# Sequence changes in a minibinder against an Algoriphagus receiver domain

The binder covered a helical face of its target, where hydrophobic side chains lay among basic ones, and reached onto the neighbouring loops and a strand. The target was a putative response regulator receiver domain protein from Algoriphagus, and the binder was an 86-residue minibinder that met it with three strands and a helix.

Target sequence: MAVGSNLKVVSIDDDRIQHILVKKRMQMVDPTIETISFDEPQNALEWLAENKAHLILMDLNFPELSGWELLLEIQKITETPLVILTGNISPFELQKKEEYPQVIRLLEKPISASHIEEIISQIVT

Starting binder sequence: SPEEEAKRKAIEKFKKFVEMLRKKYGIKVDMKVVEIRPGKYQIIIVFTDKKGKKSRLRFTVEEAIEFAPDIMKLLEEEAKKVAAQN

Predicted starting complex, target first:
């Protein structure tokens, strides 16, 4: 077993399948990673207000809130590095991402092992 | 191409699986495939209970190829949940 990072990762996505897939991929890369999943943005905000995470993964599409609005609320609470993981990336999202320094990566689903390895390396160095 | 064949096979595999769930649990469940950009497809599966409440599960065809067993397990869990609510 590889030396564990013991990273705590918050995953925010209204789609339950995504939480299972993200958790499985994280465990394949580093089994010590703890993934904490939230279906509803408000619950994630409440958790982040009282707890620290090393990384936030979030989707852009939520039924009652745009992900960009959620991102602004997160910035008020924590400086934790954030990765957007979403189904489709257009030139608009690429340009808009530059407005948010907390966002270290903008990725399309599915997240790959190499993406996770690169993100972990960026966070721990 | 082998890549395009794998995508086609994955879509067909999930079509058959959804049909199995519908028959096994006696539930309303539908599958569609949506092009979210040129060449990239998403599978959408919608469960509908007897009150008309919908539950959606979405994943890319690439996720369907890589995580078929995990996704199928989750889909069957959702089917059981919907059947129990009916």
């Amino acid at each position: 077993m590889a030396v564990g990072s013991n990273l705590k990762v918050v995953s925010i996505d209204d789609d339950r399948i995504q939480h299972i897939l993200v958790k499985k991929r994280m465990q394949m890369v580093d089994p010590t990673i703890e993934t904490i999943s939230f279906d509803e943005p408000q619950n994630a905000l409440e958790w982040l207000a009282e707890n620290k995470a090393h990384l936030i993964l979030m989707d852009l599409n939520f039924p009652e809130l745009s992900g960009w609005e959620l991102l602004l609320e997160i910035q008020k609470i924590t400086e934790t590095p954030l990765v957007i993981l979403t189904g489709n990336i257009s030139p608009f999202e690429l340009q808009k991402k530059e407005e948010y320094p907390q966002v270290i990566r903008l990725l399309e689903k599915p997240i790959s092992a190499s993406h996770i390895e690169e993100i972990i390396s960026q966070i721990v160095t | 191409s082998p890549e395009e064949e794998a995508k086609r096979k994955a879509i067909e595999k999930f079509k058959k699986f959804v049909e199995m769930l519908r028959k096994k649990y006696g539930i309303k469940v539908d599958m569609k495939v949506v092009e979210i950009r040129p060449g990239k497809y998403q599978i959408i599966i919608v469960f509908t209970d007897k009150k008309g409440k919908k539950s959606r599960l979405r994943f890319t065809v690439e996720e369907a190829i890589e995580f078929a067993p995990d996704i199928m397990k989750l889909l069957e869990e959702e089917a059981k949940k919907v059947a129990a609510q009916n």

All structures and effects were computed rather than measured, with each effect drawn from a comparison of predicted interfaces. Each mutant was made from the best design so far and judged against it.

## 1. F67D

The binder with F67D was predicted to be a stronger hit than the starting design. On the binder's second helix, F67 had rested against target L21, K24 and R25. Aspartate kept the L21 contact and formed salt bridges with both basic residues, which probably suited this charged patch better than an aromatic ring did. Binder I36 also came into contact with target G87. The change was carried forward.

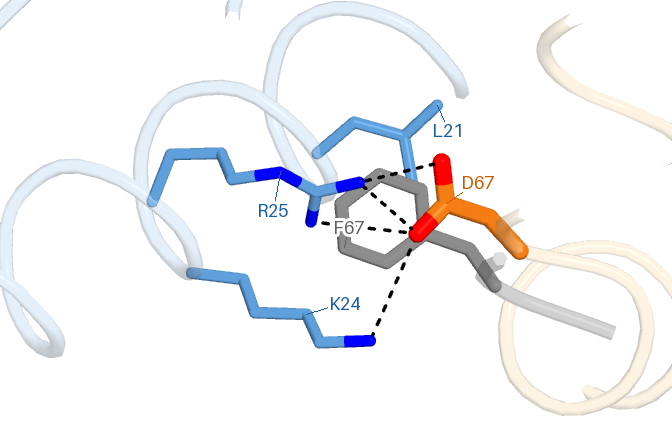
F67D beside target L21, K24 and R25, with the old side chain in gray, the new one in orange and target residues in blue. Each close-up shows one of several predicted models, with close polar atoms joined by dashes; the text follows the consensus of the predictions, so the two can differ.

## 2. I36N+D70W

The model output for I36N+D70W indicated severely impaired binding. Binder I36, on the first strand, had touched target G87, while D70, on the second helix, had paired with target K24. The mutant could not be placed reliably on the target, so its contacts were unknown. Losing either the nonpolar contact or the charge pair might have been responsible, as might the bulk of tryptophan. Neither change was kept.

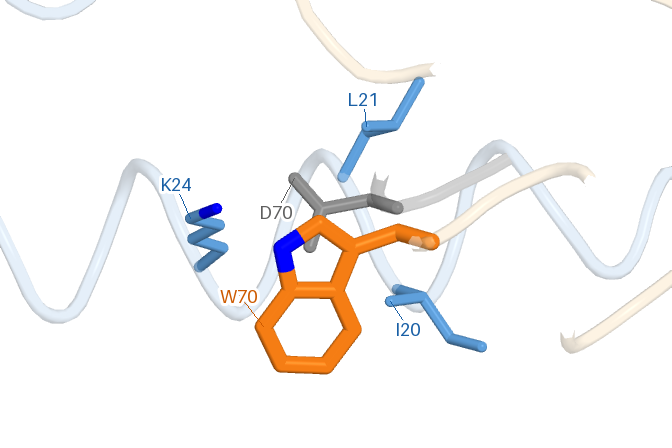
D70W with target I20, L21 and K24.

## 3. L57F+L74F

Once L57F+L74F was in the sequence, predicted affinity was much higher. Binder position 57, on the third strand, stayed against target I17. On the second helix, F74 kept the leucine's contacts with target I17 and I20 and also reached R16, while binder I71 gained a contact with target L21. The larger rings plausibly filled the space around the target's hydrophobic ridge more completely, although their shares could not be separated. Both were carried forward.

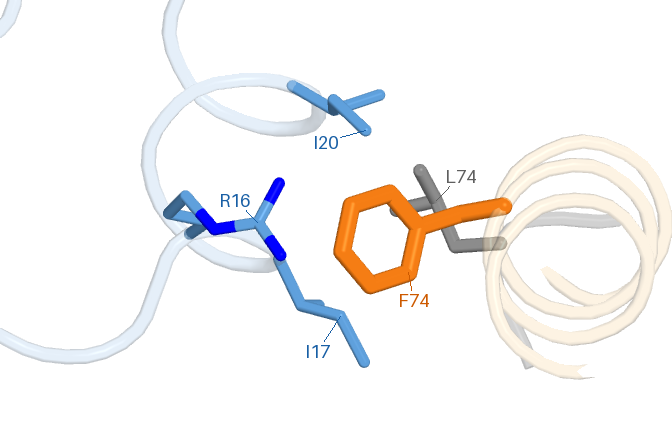
L74F with target R16, I17 and I20.

## 4. R58K+T60L

The binder with R58K+T60L was modelled as a hit comparable to the best design so far. On the third strand, K58 preserved the backbone hydrogen bond to target D15 but lacked the arginine's salt bridge to target D14. Binder L60 settled against target K109 and P110, which threonine had only grazed, and binder I71 lost its contact with target L21. Gains and losses may have cancelled, and the pair was set aside.

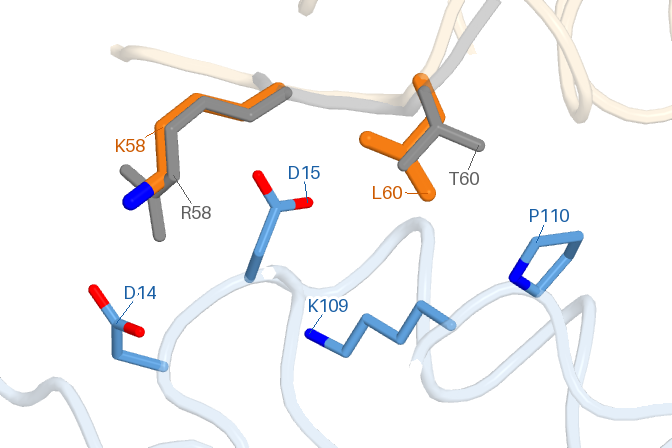
R58K+T60L with target D14, D15, K109 and P110.

## 5. I71S+E78L

For I71S+E78L, the model predicted greatly impaired binding. Both positions lay on the binder's second helix, where I71 had covered target I17 and L21 and E78 had formed a salt bridge with target R16. No dependable arrangement of the complex emerged. Serine offers little hydrophobic surface and leucine cannot pair with a charge, so either change could have done the damage. Both were dropped.

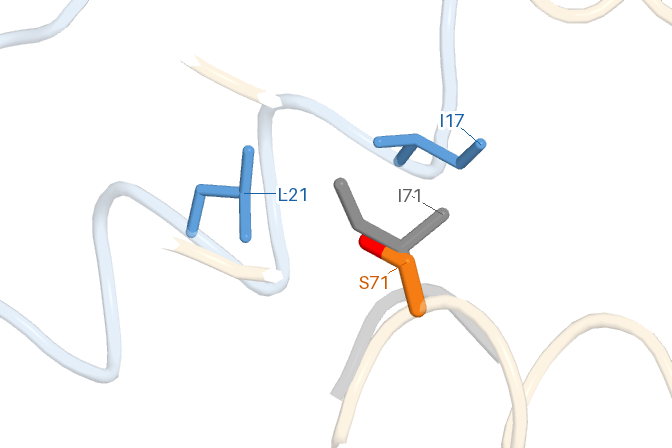
I71S, laid onto the earlier design's pose, with target I17 and L21.

## 6. E63L+F74M

With E63L+F74M in the sequence, affinity was expected to be much lower. On the second helix, binder E63 had hydrogen-bonded to target Q18 and lain against L21 and P110, while binder F74 had covered target R16, I17 and I20. The mutant's placement was too uncertain to show new contacts. A polar group and an aromatic ring were removed together, so neither could be blamed alone, and the changes were not kept.

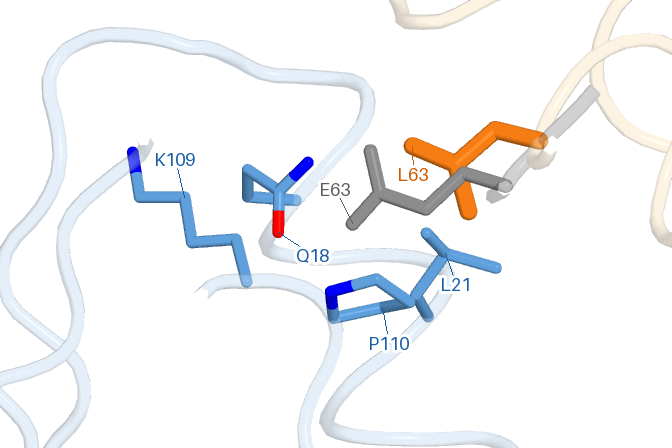
E63L with target Q18, L21, K109 and P110.

## 7. F57Y

The binder with F57Y was predicted to bind about as well as the best design so far. Tyrosine on the third strand retained the ring's contact with target I17 and added a hydrogen bond to target R16. That bond brought no clear benefit, perhaps because a hydroxyl must give up favourable contacts with water to form one. Phenylalanine was retained.

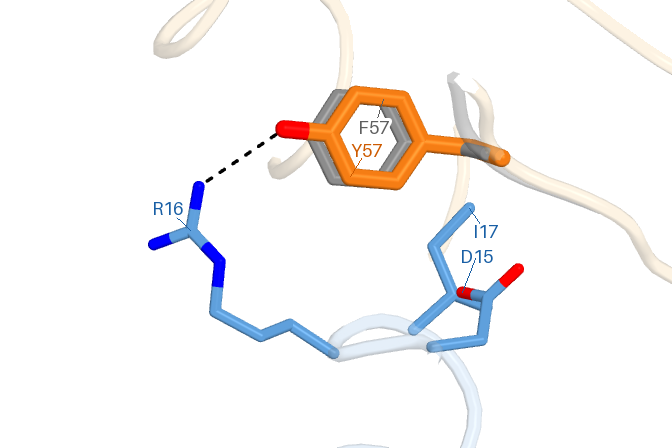
F57Y with target D15, R16 and I17.

## 8. F74E

The model output for F74E showed impaired binding. Glutamate on the second helix formed a salt bridge with target R16 and still touched I17 and I20, but binder I71 lost its contact with target L21. This single change suggested that a nonpolar ring beside the target's two isoleucines was worth more than an extra charge pair. F74 stayed.

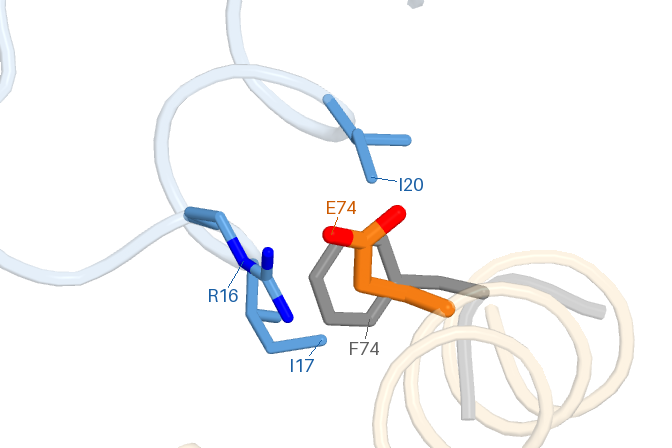
F74E with target R16, I17 and I20.

## 9. I36L+F59Q

Once I36L+F59Q was in place, computed affinity was essentially unchanged. On the first strand, L36 touched target N88 as well as G87. On the third, Q59 only brushed target I17, against which phenylalanine had packed, while binder L75 gained a contact with that isoleucine. A gain at the loop may have offset a loss at the helix. The pair was not adopted.

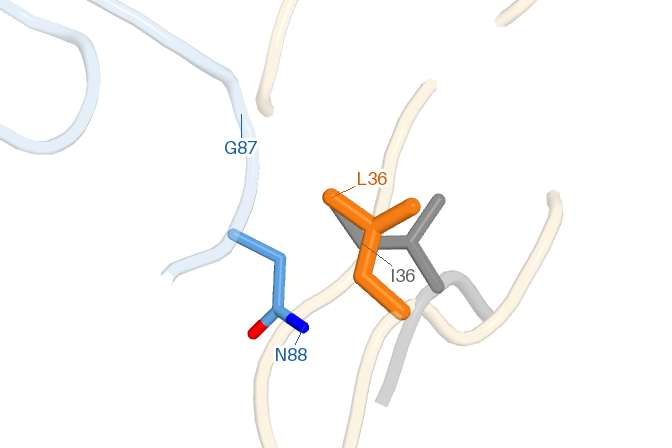
I36L with target G87 and N88.

## 10. R37Y+D67K

The binder with R37Y+D67K was predicted to be a far weaker hit than the best design so far. On the first strand, R37 had hydrogen-bonded to target N88 and formed a salt bridge with E108. Tyrosine touched and hydrogen-bonded to E108 alone. Binder K67 still met target L21, but gave up the salt bridges to K24 and R25 and put a positive charge near R25.

Elsewhere, binder R58 gained a backbone hydrogen bond to target Q18, and binder K40 lost its bond to the backbone of target G87. Poorer charge matching at either changed site could have explained the result, and neither change was kept.

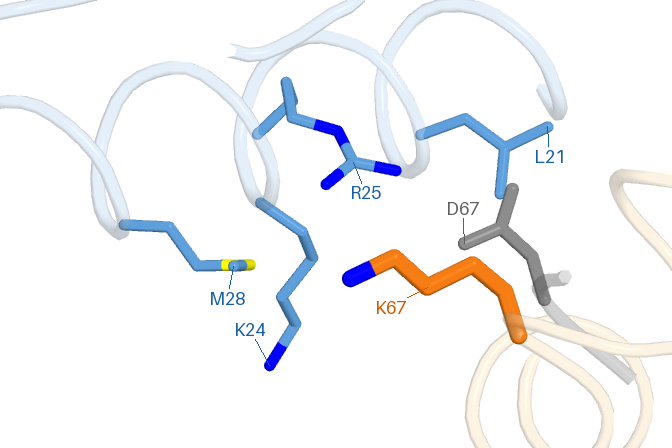
D67K with target L21, K24, R25 and M28.

## 11. R37Y+F74W

Modelling of R37Y+F74W gave sharply impaired binding. Binder Y37 again lost target N88 and traded the salt bridge to E108 for a hydrogen bond and packing. Binder W74 covered target R16, I17 and I20, as phenylalanine had. Among several shifts in both directions, binder K40 lost its bond to target G87 and binder D70 stopped packing against target K24. The recurrence of R37Y made it the likelier cause, though a cost from the larger ring could not be excluded. The mutant was discarded.

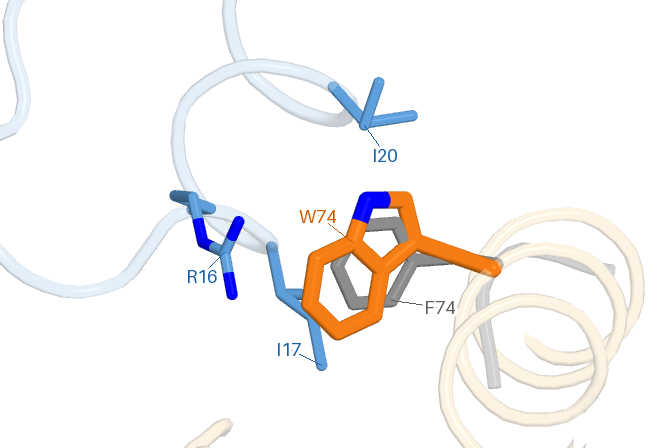
F74W with target R16, I17 and I20.

## 12. D67E

With D67E in the sequence, predicted affinity was lower. Like aspartate, glutamate on the second helix touched target L21 and formed salt bridges with K24 and R25. Binder R58 also gained a backbone hydrogen bond to target Q18. These contacts did not explain the decline, but charge alone evidently did not decide what suited this position. D67 remained in the best design so far.

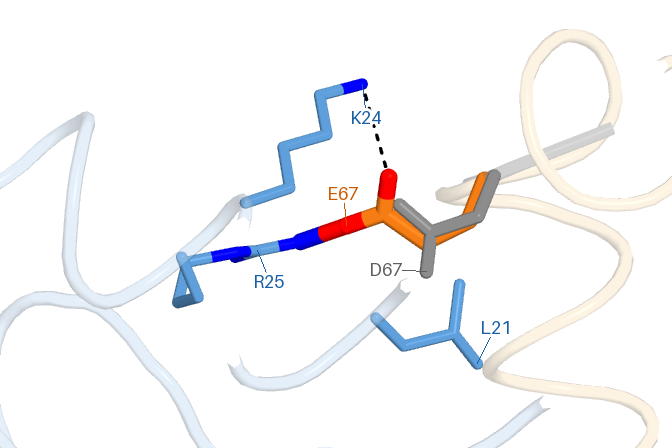
D67E with target L21, K24 and R25.

## 13. K81H

The binder with K81H was computed to be a hit on a par with the best design so far. On the second helix, K81 had held a positive charge close to target R16, whereas histidine made no consistent contact with the target. Any repulsion was probably weak, as is common for a flexible lysine at the edge of an interface. The change was not kept.

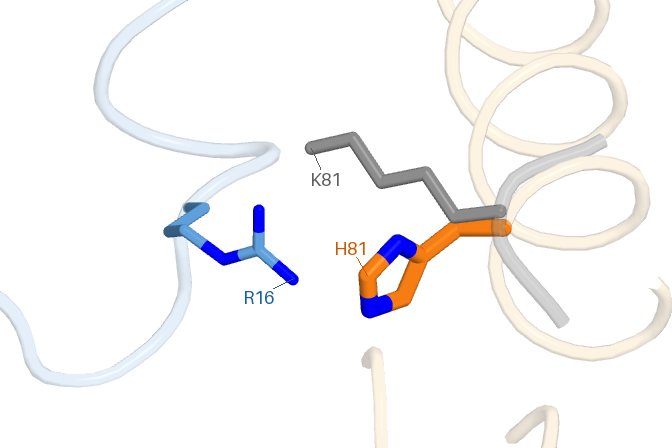
K81H with target R16.

## 14. I36L

The model output for I36L alone indicated improved binding. Isoleucine on the first strand had reached only target G87, while leucine also lay against N88. Its branch point, farther from the backbone, may have fitted this loop better. Because I36L+F59Q had been neutral in the same background, the result also implied that F59Q carried a cost. I36L was carried forward.

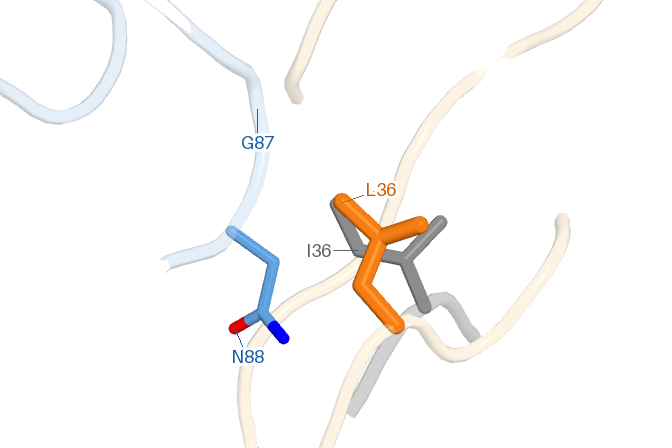
I36L beside target G87 and N88.

## 15. K40W+L75Y

Once K40W+L75Y was introduced, expected affinity was much lower. On the second strand, K40 had formed a salt bridge with target E108 and hydrogen bonds to the backbone of G87 and K109. Tryptophan kept the G87 bond and leaned on target N88 and E108, but had no charge to offer. On the second helix, Y75 lost the leucine's marginal contact with target I17.

Binder E63 gained a contact with target K109, but binder F57 and F59 both left target I17, and binder L36 left target G87. The disturbance thus appeared to spread well beyond the changed sites, and both changes were dropped.

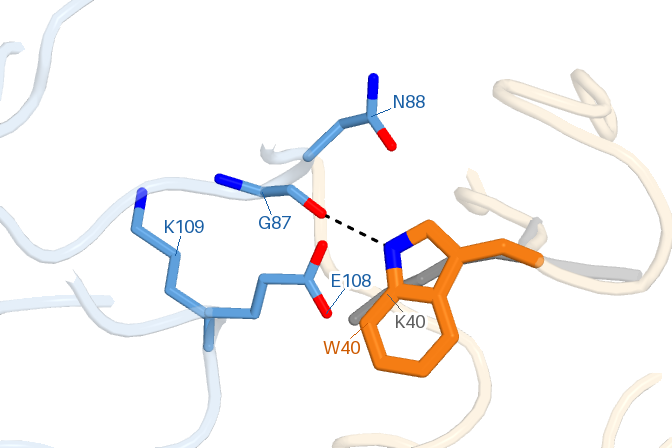
K40W with target G87, N88, E108 and K109.

## 16. R37I+L75A

The binder with R37I+L75A was modelled as a much weaker hit than the best design so far. Binder I37 still touched target N88 but could neither hydrogen-bond to it nor pair with E108. Binder A75 lost a glancing contact with target I17, and binder R58 gained a salt bridge to target D15. The missing arginine seemed the likelier cause, although L75 might also have supported the binder's own fold. Neither change was retained.

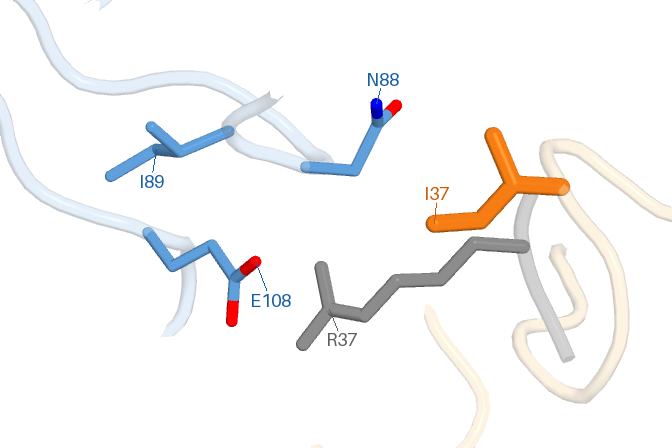
R37I with target N88, I89 and E108.

## 17. V61I+E63Q

For V61I+E63Q, modelled binding was about the same. Position 61, on the second helix, made no lasting target contact with either side chain. Binder Q63 kept the hydrogen bond to target Q18 and the contacts with L21 and P110, and added K109, suggesting that this site did not need a negative charge.

Binder R58 gained bonds to target D15 and Q18, whereas binder K40 lost its hydrogen bonds to the target backbone and binder F57 slipped off target I17. These shifts may have balanced, and the pair was set aside.

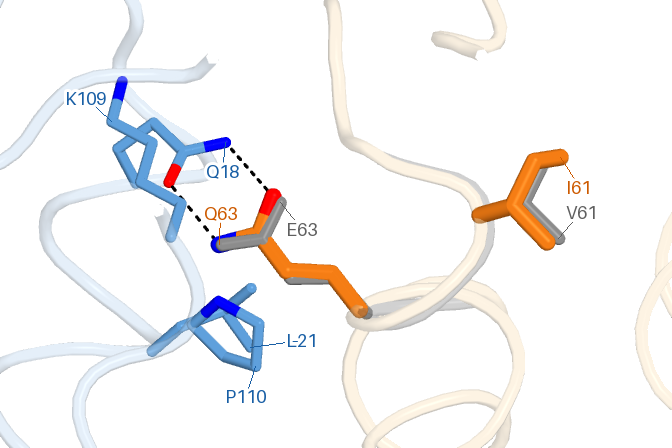
V61I+E63Q with target Q18, L21, K109 and P110.

## 18. E63Q+D67Q

With E63Q+D67Q in the sequence, predicted affinity was higher. Binder Q63 held on to target Q18 and P110 and exchanged L21 for K109. One helical turn away, Q67 gave up both salt bridges, but hydrogen-bonded to the backbone of target L21 and lay against L21 and R25. Binder F57 reached target R16 and binder R58 gained a backbone bond to target Q18, while binder K40 lost its bonds to the backbone of target G87 and K109.

The neutral result for V61I+E63Q hinted that Q67 contributed, perhaps through its new hydrogen bond, but neither glutamine was tested alone. Both were kept.

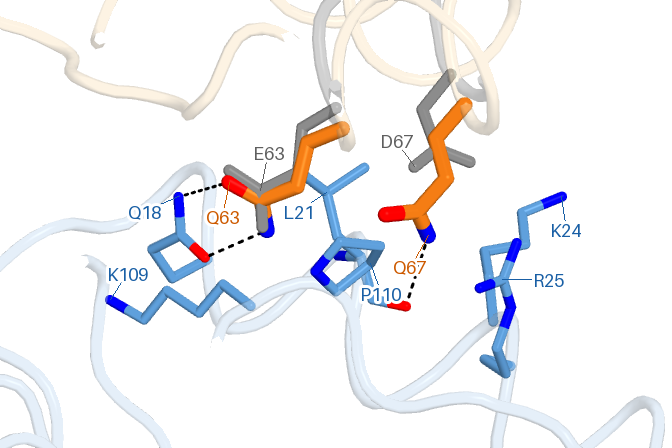
E63Q+D67Q with target Q18, L21, K24, R25, K109 and P110.

## The resulting design and the target's preferences

The best design overall was mutant 18, which differed from the start by I36L+L57F+E63Q+F67Q+L74F. It was predicted to bind far better than the starting design, and its interface was modelled with confidence.

Final binder sequence: SPEEEAKRKAIEKFKKFVEMLRKKYGIKVDMKVVELRPGKYQIIIVFTDKKGKKSRFRFTVEQAIEQAPDIMKFLEEEAKKVAAQN

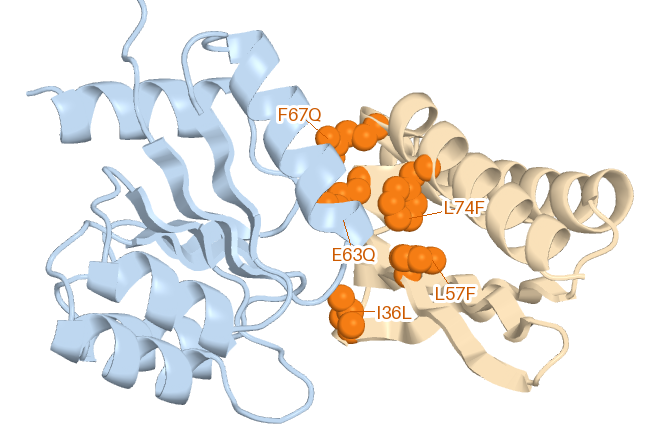
The whole final complex, with the target in pale blue, the binder in pale orange and the side chains that differ from the start as orange spheres.

The predictions favoured hydrophobic cover for target I17, I20 and L21, supplied by binder F57, F59, I71 and F74. Tyrosine was tolerated at position 57, whereas glutamate at 74 was costly despite its salt bridge. At the target's G87 and N88 loop, leucine suited binder position 36 better than isoleucine.

Around this centre, the favoured designs matched charges: binder R37 and K40 with target E108, binder R58 with target D14 and D15, and binder E66, D70 and E78 with target R25, K24 and R16, respectively. Binder positions 63 and 67 did best as a pair of glutamines, hydrogen-bonding to target Q18 and the L21 backbone. At 67, aspartate also outranked both phenylalanine and glutamate, so the fit of a polar group seemed to matter more than charge alone.

The predictions argued against replacing binder R37, putting tryptophan at 40 or 70, placing a positive charge at 67, or thinning the hydrophobic cover at 71 and 74, although these warnings came mostly from paired changes.